# Designing a nanobody against a Magnetococcales nucleotidyltransferase domain

A histidine, whose ring can both stack against other side chains and form hydrogen bonds, is the most distinctive residue in the patch of surface considered here. It sits on a helix of the target, a nucleotidyltransferase domain-containing protein from Magnetococcales, of which the sequence below may be a single domain. All structures and outcomes come from computation, so effects on binding are plausible predictions and not measurements.

Target sequence: MVAPDIVRTIKNYLNRLEERGMPVAFGVLYGSFSRGDEHADSDVDLVVVSPRFDNPDSWSDTELLWETTVFTDSRIEPVGVGLKQWHEEDGIPLIEIARREGRIIQPY

Starting nanobody: EVQLQASGGGLVQAGGSLRLSCAASRSISDSVIMGWYRQAPGKQRELVASIYNGRFTYYPDSVKGRFAISRDNAENTVYLQMNSLKPEDTAVYYCNTEYDPQEEFWGQGTQVTVSS

Predicted complex (target, then binder):
Amino acid sequence: MVAPDIVRTIKNYLNRLEERGMPVAFGVLYGSFSRGDEHADSDVDLVVVSPRFDNPDSWSDTELLWETTVFTDSRIEPVGVGLKQWHEEDGIPLIEIARREGRIIQPY
Amino acid sequence: EVQLQASGGGLVQAGGSLRLSCAASRSISDSVIMGWYRQAPGKQRELVASIYNGRFTYYPDSVKGRFAISRDNAENTVYLQMNSLKPEDTAVYYCNTEYDPQEEFWGQGTQVTVSS
């Protein structure tokens, strides 16, 4: 069971991304926080699914992901993933892990 | 414990159209992801349409341009419009919803049979 405080933190982060111009389809919490075995120094592993990452020129979008952690919660380690990539990519371990064990969190 | 009721399946000739409905017992305005999947005998269940946040849709190439997902929050219903149907679209079609936090629910399937 994912702790409510972490869910709230992630929702705030996703909303801040929207405020800064990145449309967010959903987030996917994976890793120790999704399994419930996190420690005090655990990162909050988060996939941010957005149509912005369907475009090949995503360097500035990636910078926006990391910049936004500074203003919300620096434990968040975001990875941007496109909608097409989320559904069609095969053999990328991160996406496979997130699909298998991740917890979907919507921006609101 | 959300109950999803899928309906609208049936027998249709190739090139025809069907509209599937999936009525939910809980408000769909709270759902993060709504989707339609299909499963043919001996095959894995595959996604054919999804809608996220009520804003973004996704379709695999096999159905893109032929299928359209939509939702009606007032009726708590999600639809799948299927046009230009092909025999390979024959399958049991399932709807699902996913609610925050991590509540995924599946409907019972509705059979779609496309004859040549």

The binder is a 116-residue nanobody (VHH), and its starting sequence has no reliably predicted position on the target. Residues are numbered sequentially along each chain, not by an antibody scheme. Each round makes one mutation in the parent, the best design so far, and compares the two.

## Round 1: N53->I

The CDR2 mutation N53->I underperforms the parent in silico. It replaces a small polar amide with a branched hydrocarbon that cannot form side-chain hydrogen bonds. Neither design is placed on the target with confidence, so there are no dependable contacts to explain the difference. The starting sequence remains the parent.

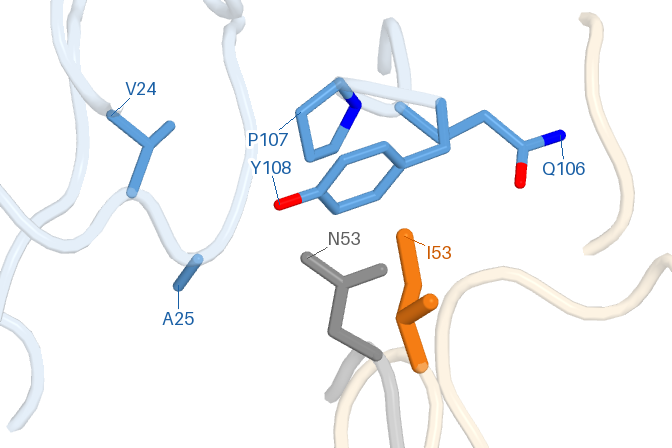
N53->I near target V24, A25 and Q106 to Y108, with the old side chain in gray, the new one in orange and the target's residues in blue. Only one of the repeated predictions is pictured each time, with dashes for its possible hydrogen bonds; the text counts only contacts that most of the models share.

## Round 2: Y58->E

Y58->E, also in CDR2, underperforms in silico. A broad aromatic ring gives way to a flexible, negatively charged side chain. Again the binding geometry is uncertain both before and after, and the result cannot be traced to any interaction. The tyrosine stays.

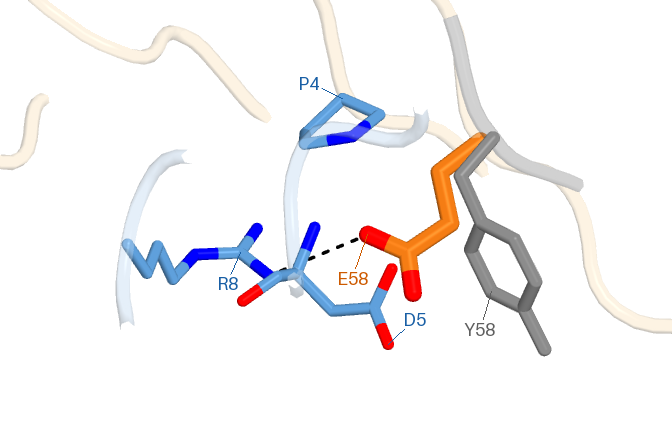
Y58->E with target P4, D5 and R8, the old binder superimposed on the new pose.

## Round 3: D30->S

With D30->S in CDR1, the design outperforms the parent in silico by a wide margin. The nanobody now settles into a defined position, with CDR2 against the target, yet S30 itself makes no persistent contact.

The gain therefore appears indirect. Removing a negative charge may ease an electrostatic penalty, or serine may allow CDR1 a more suitable shape, but the contacts establish neither. D30->S is carried forward as the new parent.

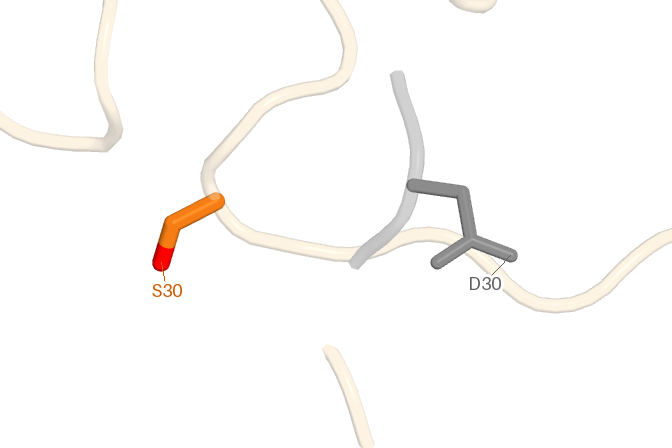
D30->S, the old binder superimposed on the new pose, with no target residue near enough to draw.

## Round 4: Y52->H

Changing CDR2 by Y52->H gives a design that underperforms in silico. In the parent, binder Y52 lies against the target's strand residues A25 and F26 and its helical L83, and forms a hydrogen bond with target H87. Tyrosine suits such a spot because it combines a nonpolar face with a polar tip.

Histidine keeps the hydrogen bond and still touches F26 and L83, but no longer reaches A25. Its smaller, more polar ring probably covers this hydrophobic patch less well. Y52 is retained.

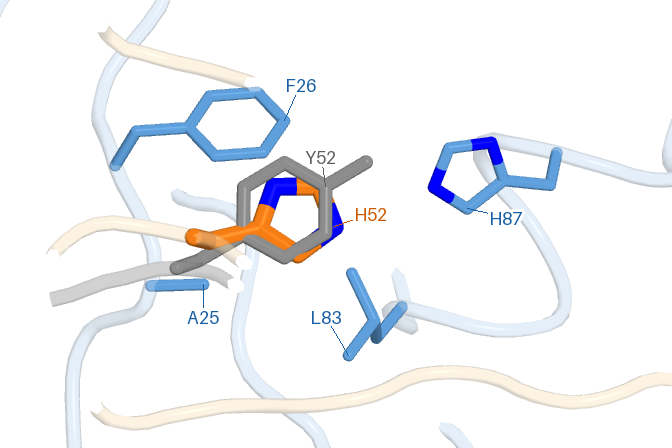
Y52->H among target A25, F26, L83 and H87.

## Round 5: N53->V

N53->V underperforms heavily in silico. In the current parent, binder N53 forms hydrogen bonds with target E18 and the backbone of target V24, and rests against target Y108. With valine, the model can no longer position the nanobody reliably.

An amide can donate and accept hydrogen bonds, whereas valine would leave these polar partners facing hydrocarbon. That is a likely cause, and it agrees with the result for isoleucine in round 1. The parent keeps N53.

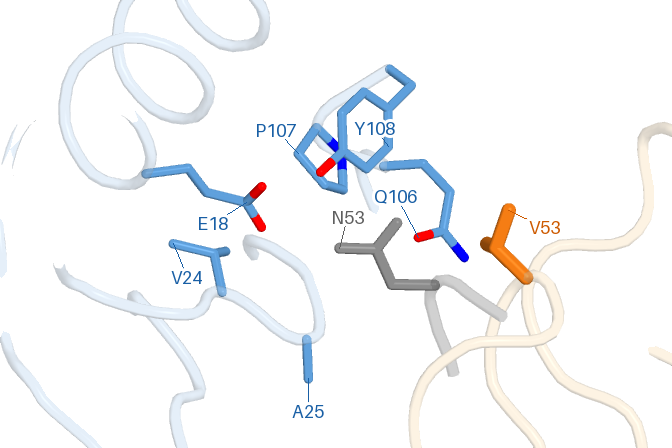
N53->V beside target E18, V24, A25 and Q106 to Y108.

## Round 6: Y52->L

The Y52->L variant falls far short of the parent, underperforming in silico. Leucine is hydrophobic, which might seem appropriate beside target A25, F26 and L83. However, it has neither a flat ring nor a group that can hydrogen bond to target H87, and the predicted complex becomes uncertain. Hydrophobicity alone seems insufficient here, and the mutation is discarded.

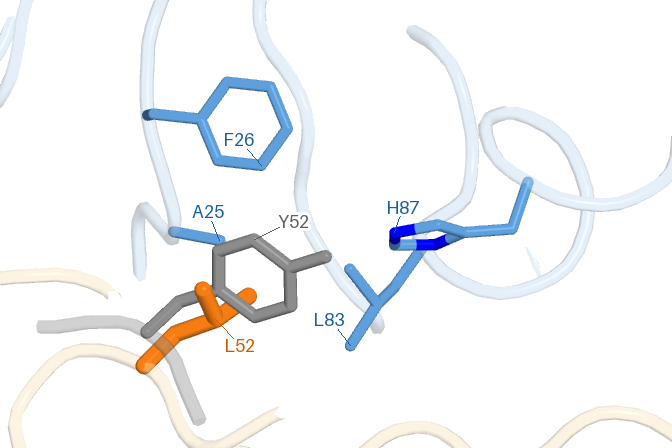
Y52->L with target A25, F26, L83 and H87.

## Round 7: Y52->N

Y52->N underperforms in silico, also by a large margin. Asparagine can form hydrogen bonds, but it is much shorter than tyrosine and offers little surface to the nonpolar target residues. No dependable binding arrangement emerges.

Together, the substitutions at binder position 52 suggest that the site needs both an aromatic ring and a polar group. Histidine supplies both on a smaller scale and loses least. Tyrosine stays in the parent.

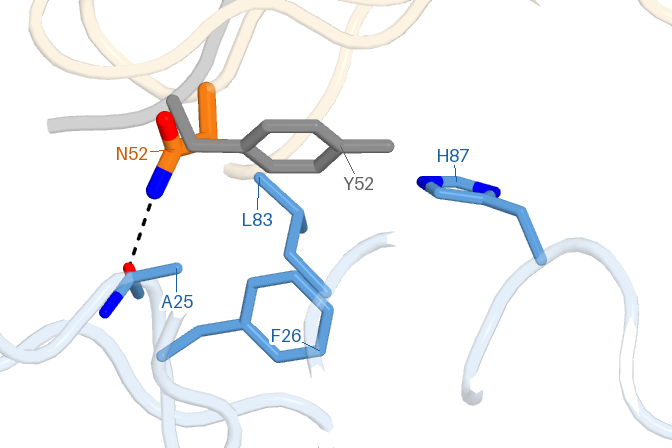
Y52->N in the vicinity of target A25, F26, L83 and H87.

## Round 8: F56->I

A further CDR2 mutation, F56->I, outperforms the parent in silico. Binder F56 sits against target P23, V24, A25 and P51, a surface of small nonpolar side chains, and isoleucine touches the same residues. Elsewhere, Q102 in the binder's CDR3 gains a hydrogen bond to target R103.

A compact, branched side chain may fit this surface more comfortably than a rigid ring, perhaps letting the nanobody adjust its seating. Because the local partners are unchanged, this remains an inference. The parent now carries D30->S + F56->I.

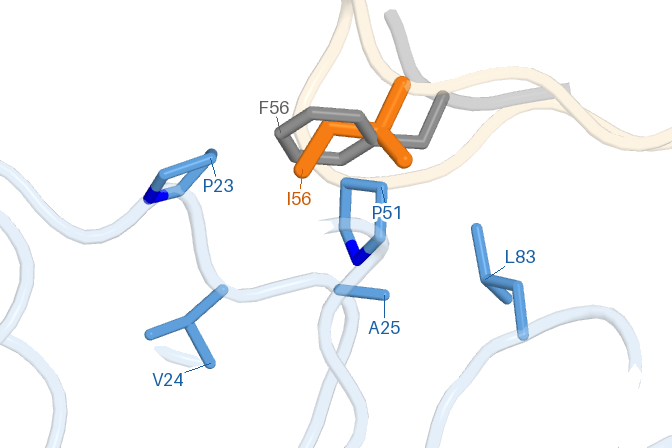
F56->I against target P23, V24, A25, P51 and L83.

## Round 9: I33->V

Shortening a CDR1 side chain by I33->V yields a variant that underperforms in silico. Binder I33 leans on Q106 in a target loop, whereas valine, one carbon smaller, makes no lasting contact. The neighboring binder residue V32 touches Q106 instead.

The effects extend into CDR3. The backbone of binder E98 loses its hydrogen bond to target Q106, binder D100 loses its salt bridge with target K11, and binder Q102 separates from target R103. The extra bulk of isoleucine probably helps hold these loops in register, and I33 is kept.

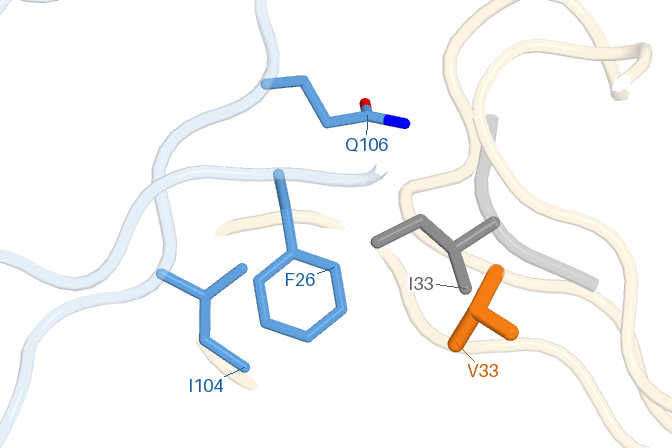
I33->V near target F26, I104 and Q106.

## Round 10: Y58->N

In silico, Y58->N underperforms severely. In this parent, binder Y58 lies along a helical stretch of the target, touching L83, K84, H87 and E88 and forming a hydrogen bond with E88. Its ring can cover the leucine and the hydrocarbon portions of the charged residues while its hydroxyl serves as a polar partner.

Asparagine probably lacks the reach and area to do the same, and the variant has no trustworthy placement. The parent is unchanged.

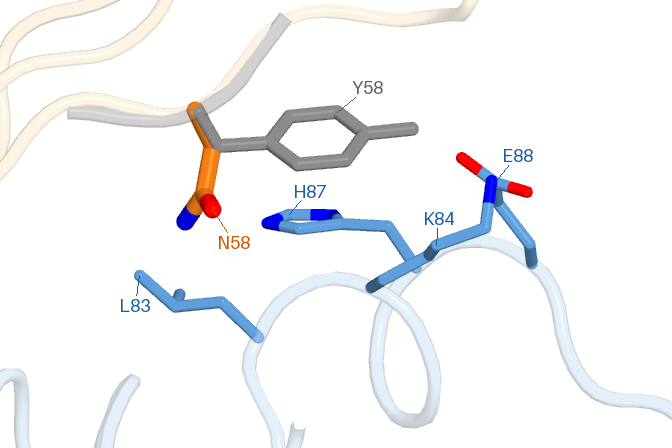
Y58->N with target L83, K84, H87 and E88, the variant superimposed on the earlier design's pose.

## Round 11: Y99->F

Removing a hydroxyl from CDR3 by Y99->F makes the design underperform in silico. Both rings only graze target Q106. Binder I33 gains contact with target F26, while binder Q102 exchanges its hydrogen bond to target R103 for one to the backbone of target G102.

These shifts do not clearly account for the decline. The hydroxyl may support the loop's shape or simply suit a position exposed to water. Y99 remains.

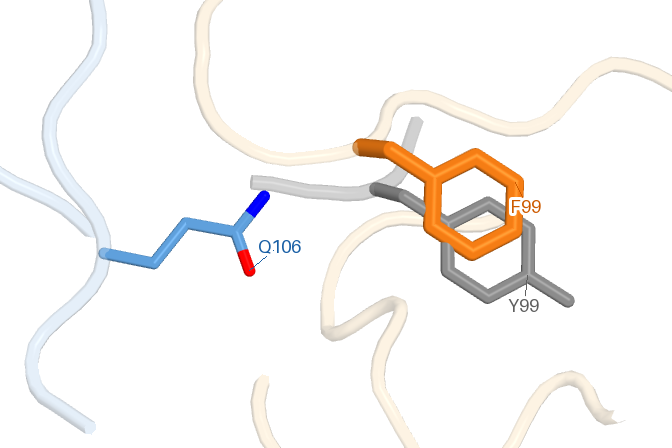
Y99->F next to target Q106.

## Round 12: E98->Y

The CDR3 mutation E98->Y roughly matches the parent in silico. Binder E98 engages the target through a backbone hydrogen bond to Q106. Tyrosine preserves that bond and adds packing against I104 on a target strand, and binder I33 picks up contact with target F26.

The added contacts bring no clear predicted benefit, perhaps because accommodating the bulky ring carries a cost. The mutation is not adopted.

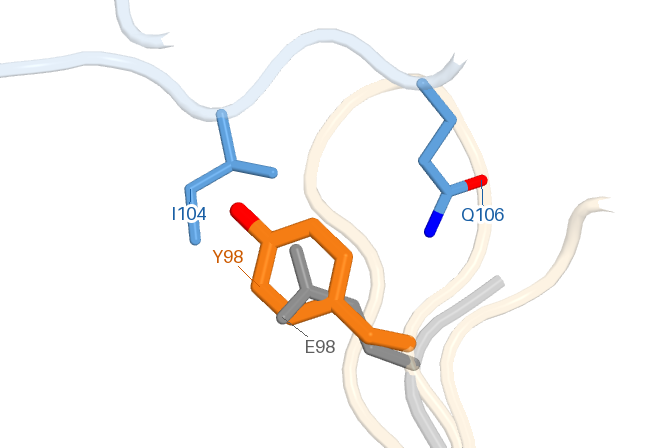
E98->Y with target I104 and Q106.

## Round 13: E98->M

At the same position, E98->M outperforms the parent in silico. Methionine rests against target I104, although the backbone hydrogen bond to target Q106 disappears. Binder Q102 also leaves target R103 and bonds to the backbone of I104.

An uncharged, nonpolar side chain is a natural neighbor for isoleucine. Since tyrosine also reaches I104 without improving the design, contact alone cannot be the explanation. Methionine's slender, flexible chain may let CDR3 settle more favorably. The parent becomes D30->S + F56->I + E98->M.

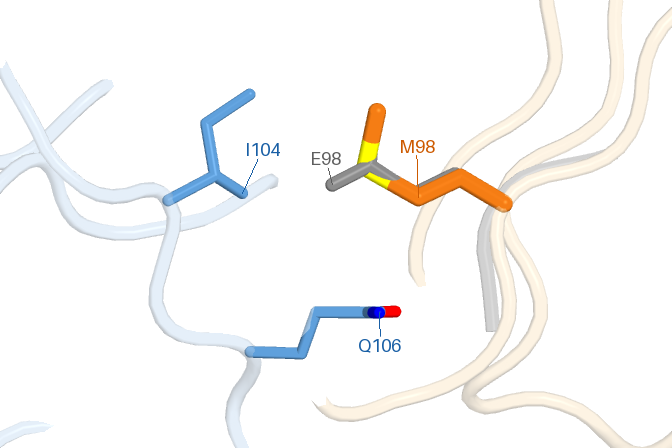
E98->M with target I104 and Q106.

## Round 14: Y58->D

Y58->D underperforms the parent in silico by a wide margin. It removes the ring that lies along target L83, K84, H87 and E88, and the model loses confidence in the complex.

A short carboxylate could be repelled by E88, but neutral asparagine also fares badly. Loss of tyrosine's packing and reach is the more general explanation, and is consistent with the glutamate result in round 2. Y58 is kept.

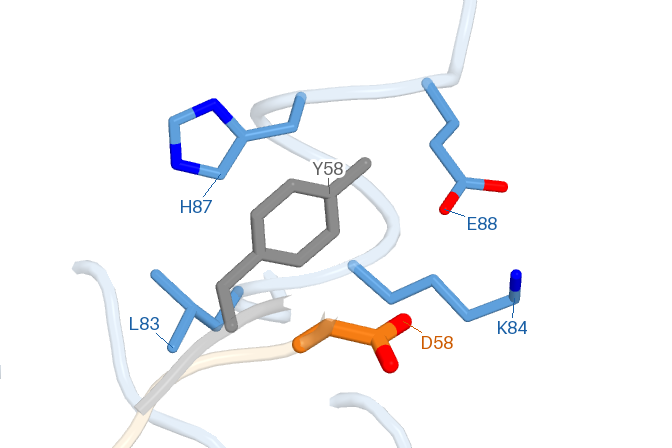
Y58->D with target L83, K84, H87 and E88, the variant superimposed on the earlier design's pose.

## Round 15: T57->I

The CDR2 variant T57->I underperforms sharply in silico. Binder T57 only brushes target L83, yet with isoleucine the nanobody has no well-defined position.

So light a contact does not explain the loss. T57 lies between binder I56 and Y58, so added bulk or the missing hydroxyl may disturb how those neighbors are presented. The parent retains threonine.

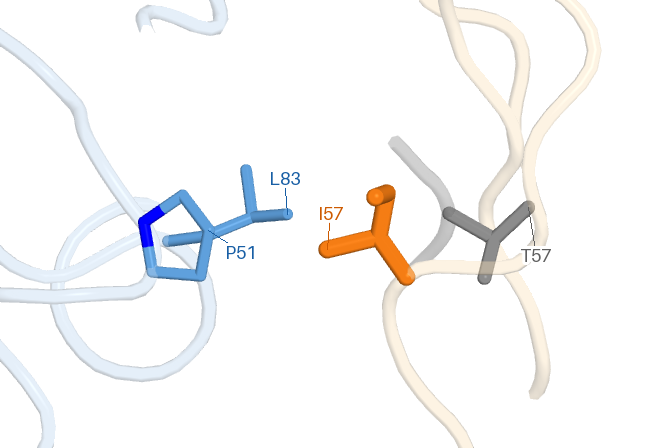
T57->I near target P51 and L83.

## Round 16: R55->A

Trimming a CDR2 side chain by R55->A produces a design that greatly underperforms in silico. Binder R55 makes only glancing contact with target E18 and P23, but without it the predicted arrangement becomes unreliable.

Its positive charge may complement E18 at a distance, or the residue may support the CDR2 turn. The contacts leave the cause open, and R55 stays.

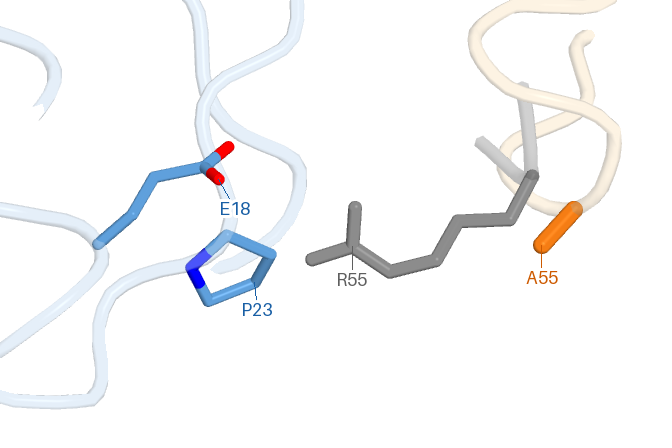
R55->A with target E18 and P23, the variant superimposed on the earlier design's pose.

## The resulting design

The best design is the one from round 13, carrying D30->S + F56->I + E98->M. It far outperforms the starting nanobody in silico, although its interface is predicted with only moderate confidence.

Final nanobody: EVQLQASGGGLVQAGGSLRLSCAASRSISSSVIMGWYRQAPGKQRELVASIYNGRITYYPDSVKGRFAISRDNAENTVYLQMNSLKPEDTAVYYCNTMYDPQEEFWGQGTQVTVSS

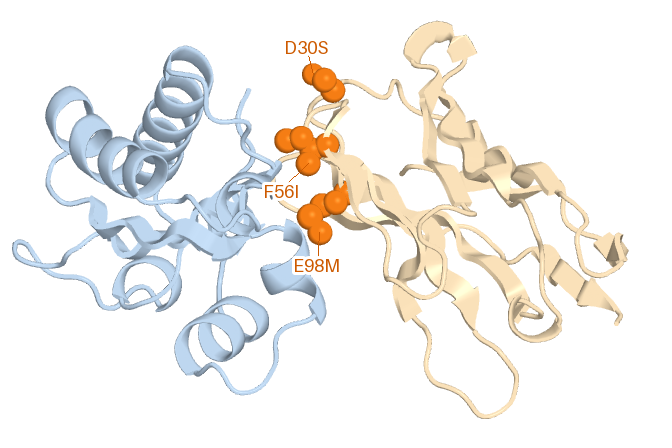
The final complex, with the target in pale blue, the binder in pale orange and the side chains that differ from the start as orange spheres.

## What the target wants from a binder

The predictions favor an interface centered on CDR2. Binder positions 52 and 58 prefer tyrosine: Y52 covers target A25, F26 and L83 while bonding to H87, and Y58 lies along the helix while bonding to E88. Binder position 53 favors an amide that can pair with target E18 and the V24 backbone. At binder position 56, isoleucine is preferred to phenylalanine against target P23, V24, A25 and P51.

Around this core, the models favor binder I33 against target Q106, a flexible nonpolar M98 against target I104, and serine over aspartate at binder position 30. Further modelled support comes from binder S31 bonding through its backbone to target Q106, binder L47 against target H87, and binder Q102 at target I104. Binder D100 forms a salt bridge with target K11, and binder D61 forms one with target K84, though it also lies near the like charge of E88. These supporting positions were not varied, so their importance is untested.

The predictions argue against smaller residues in place of either CDR2 tyrosine, branched hydrocarbons at binder position 53, and shortening binder I33. They also favor keeping binder R55, T57 and Y99, which hardly touch the target yet tolerate none of the replacements tried.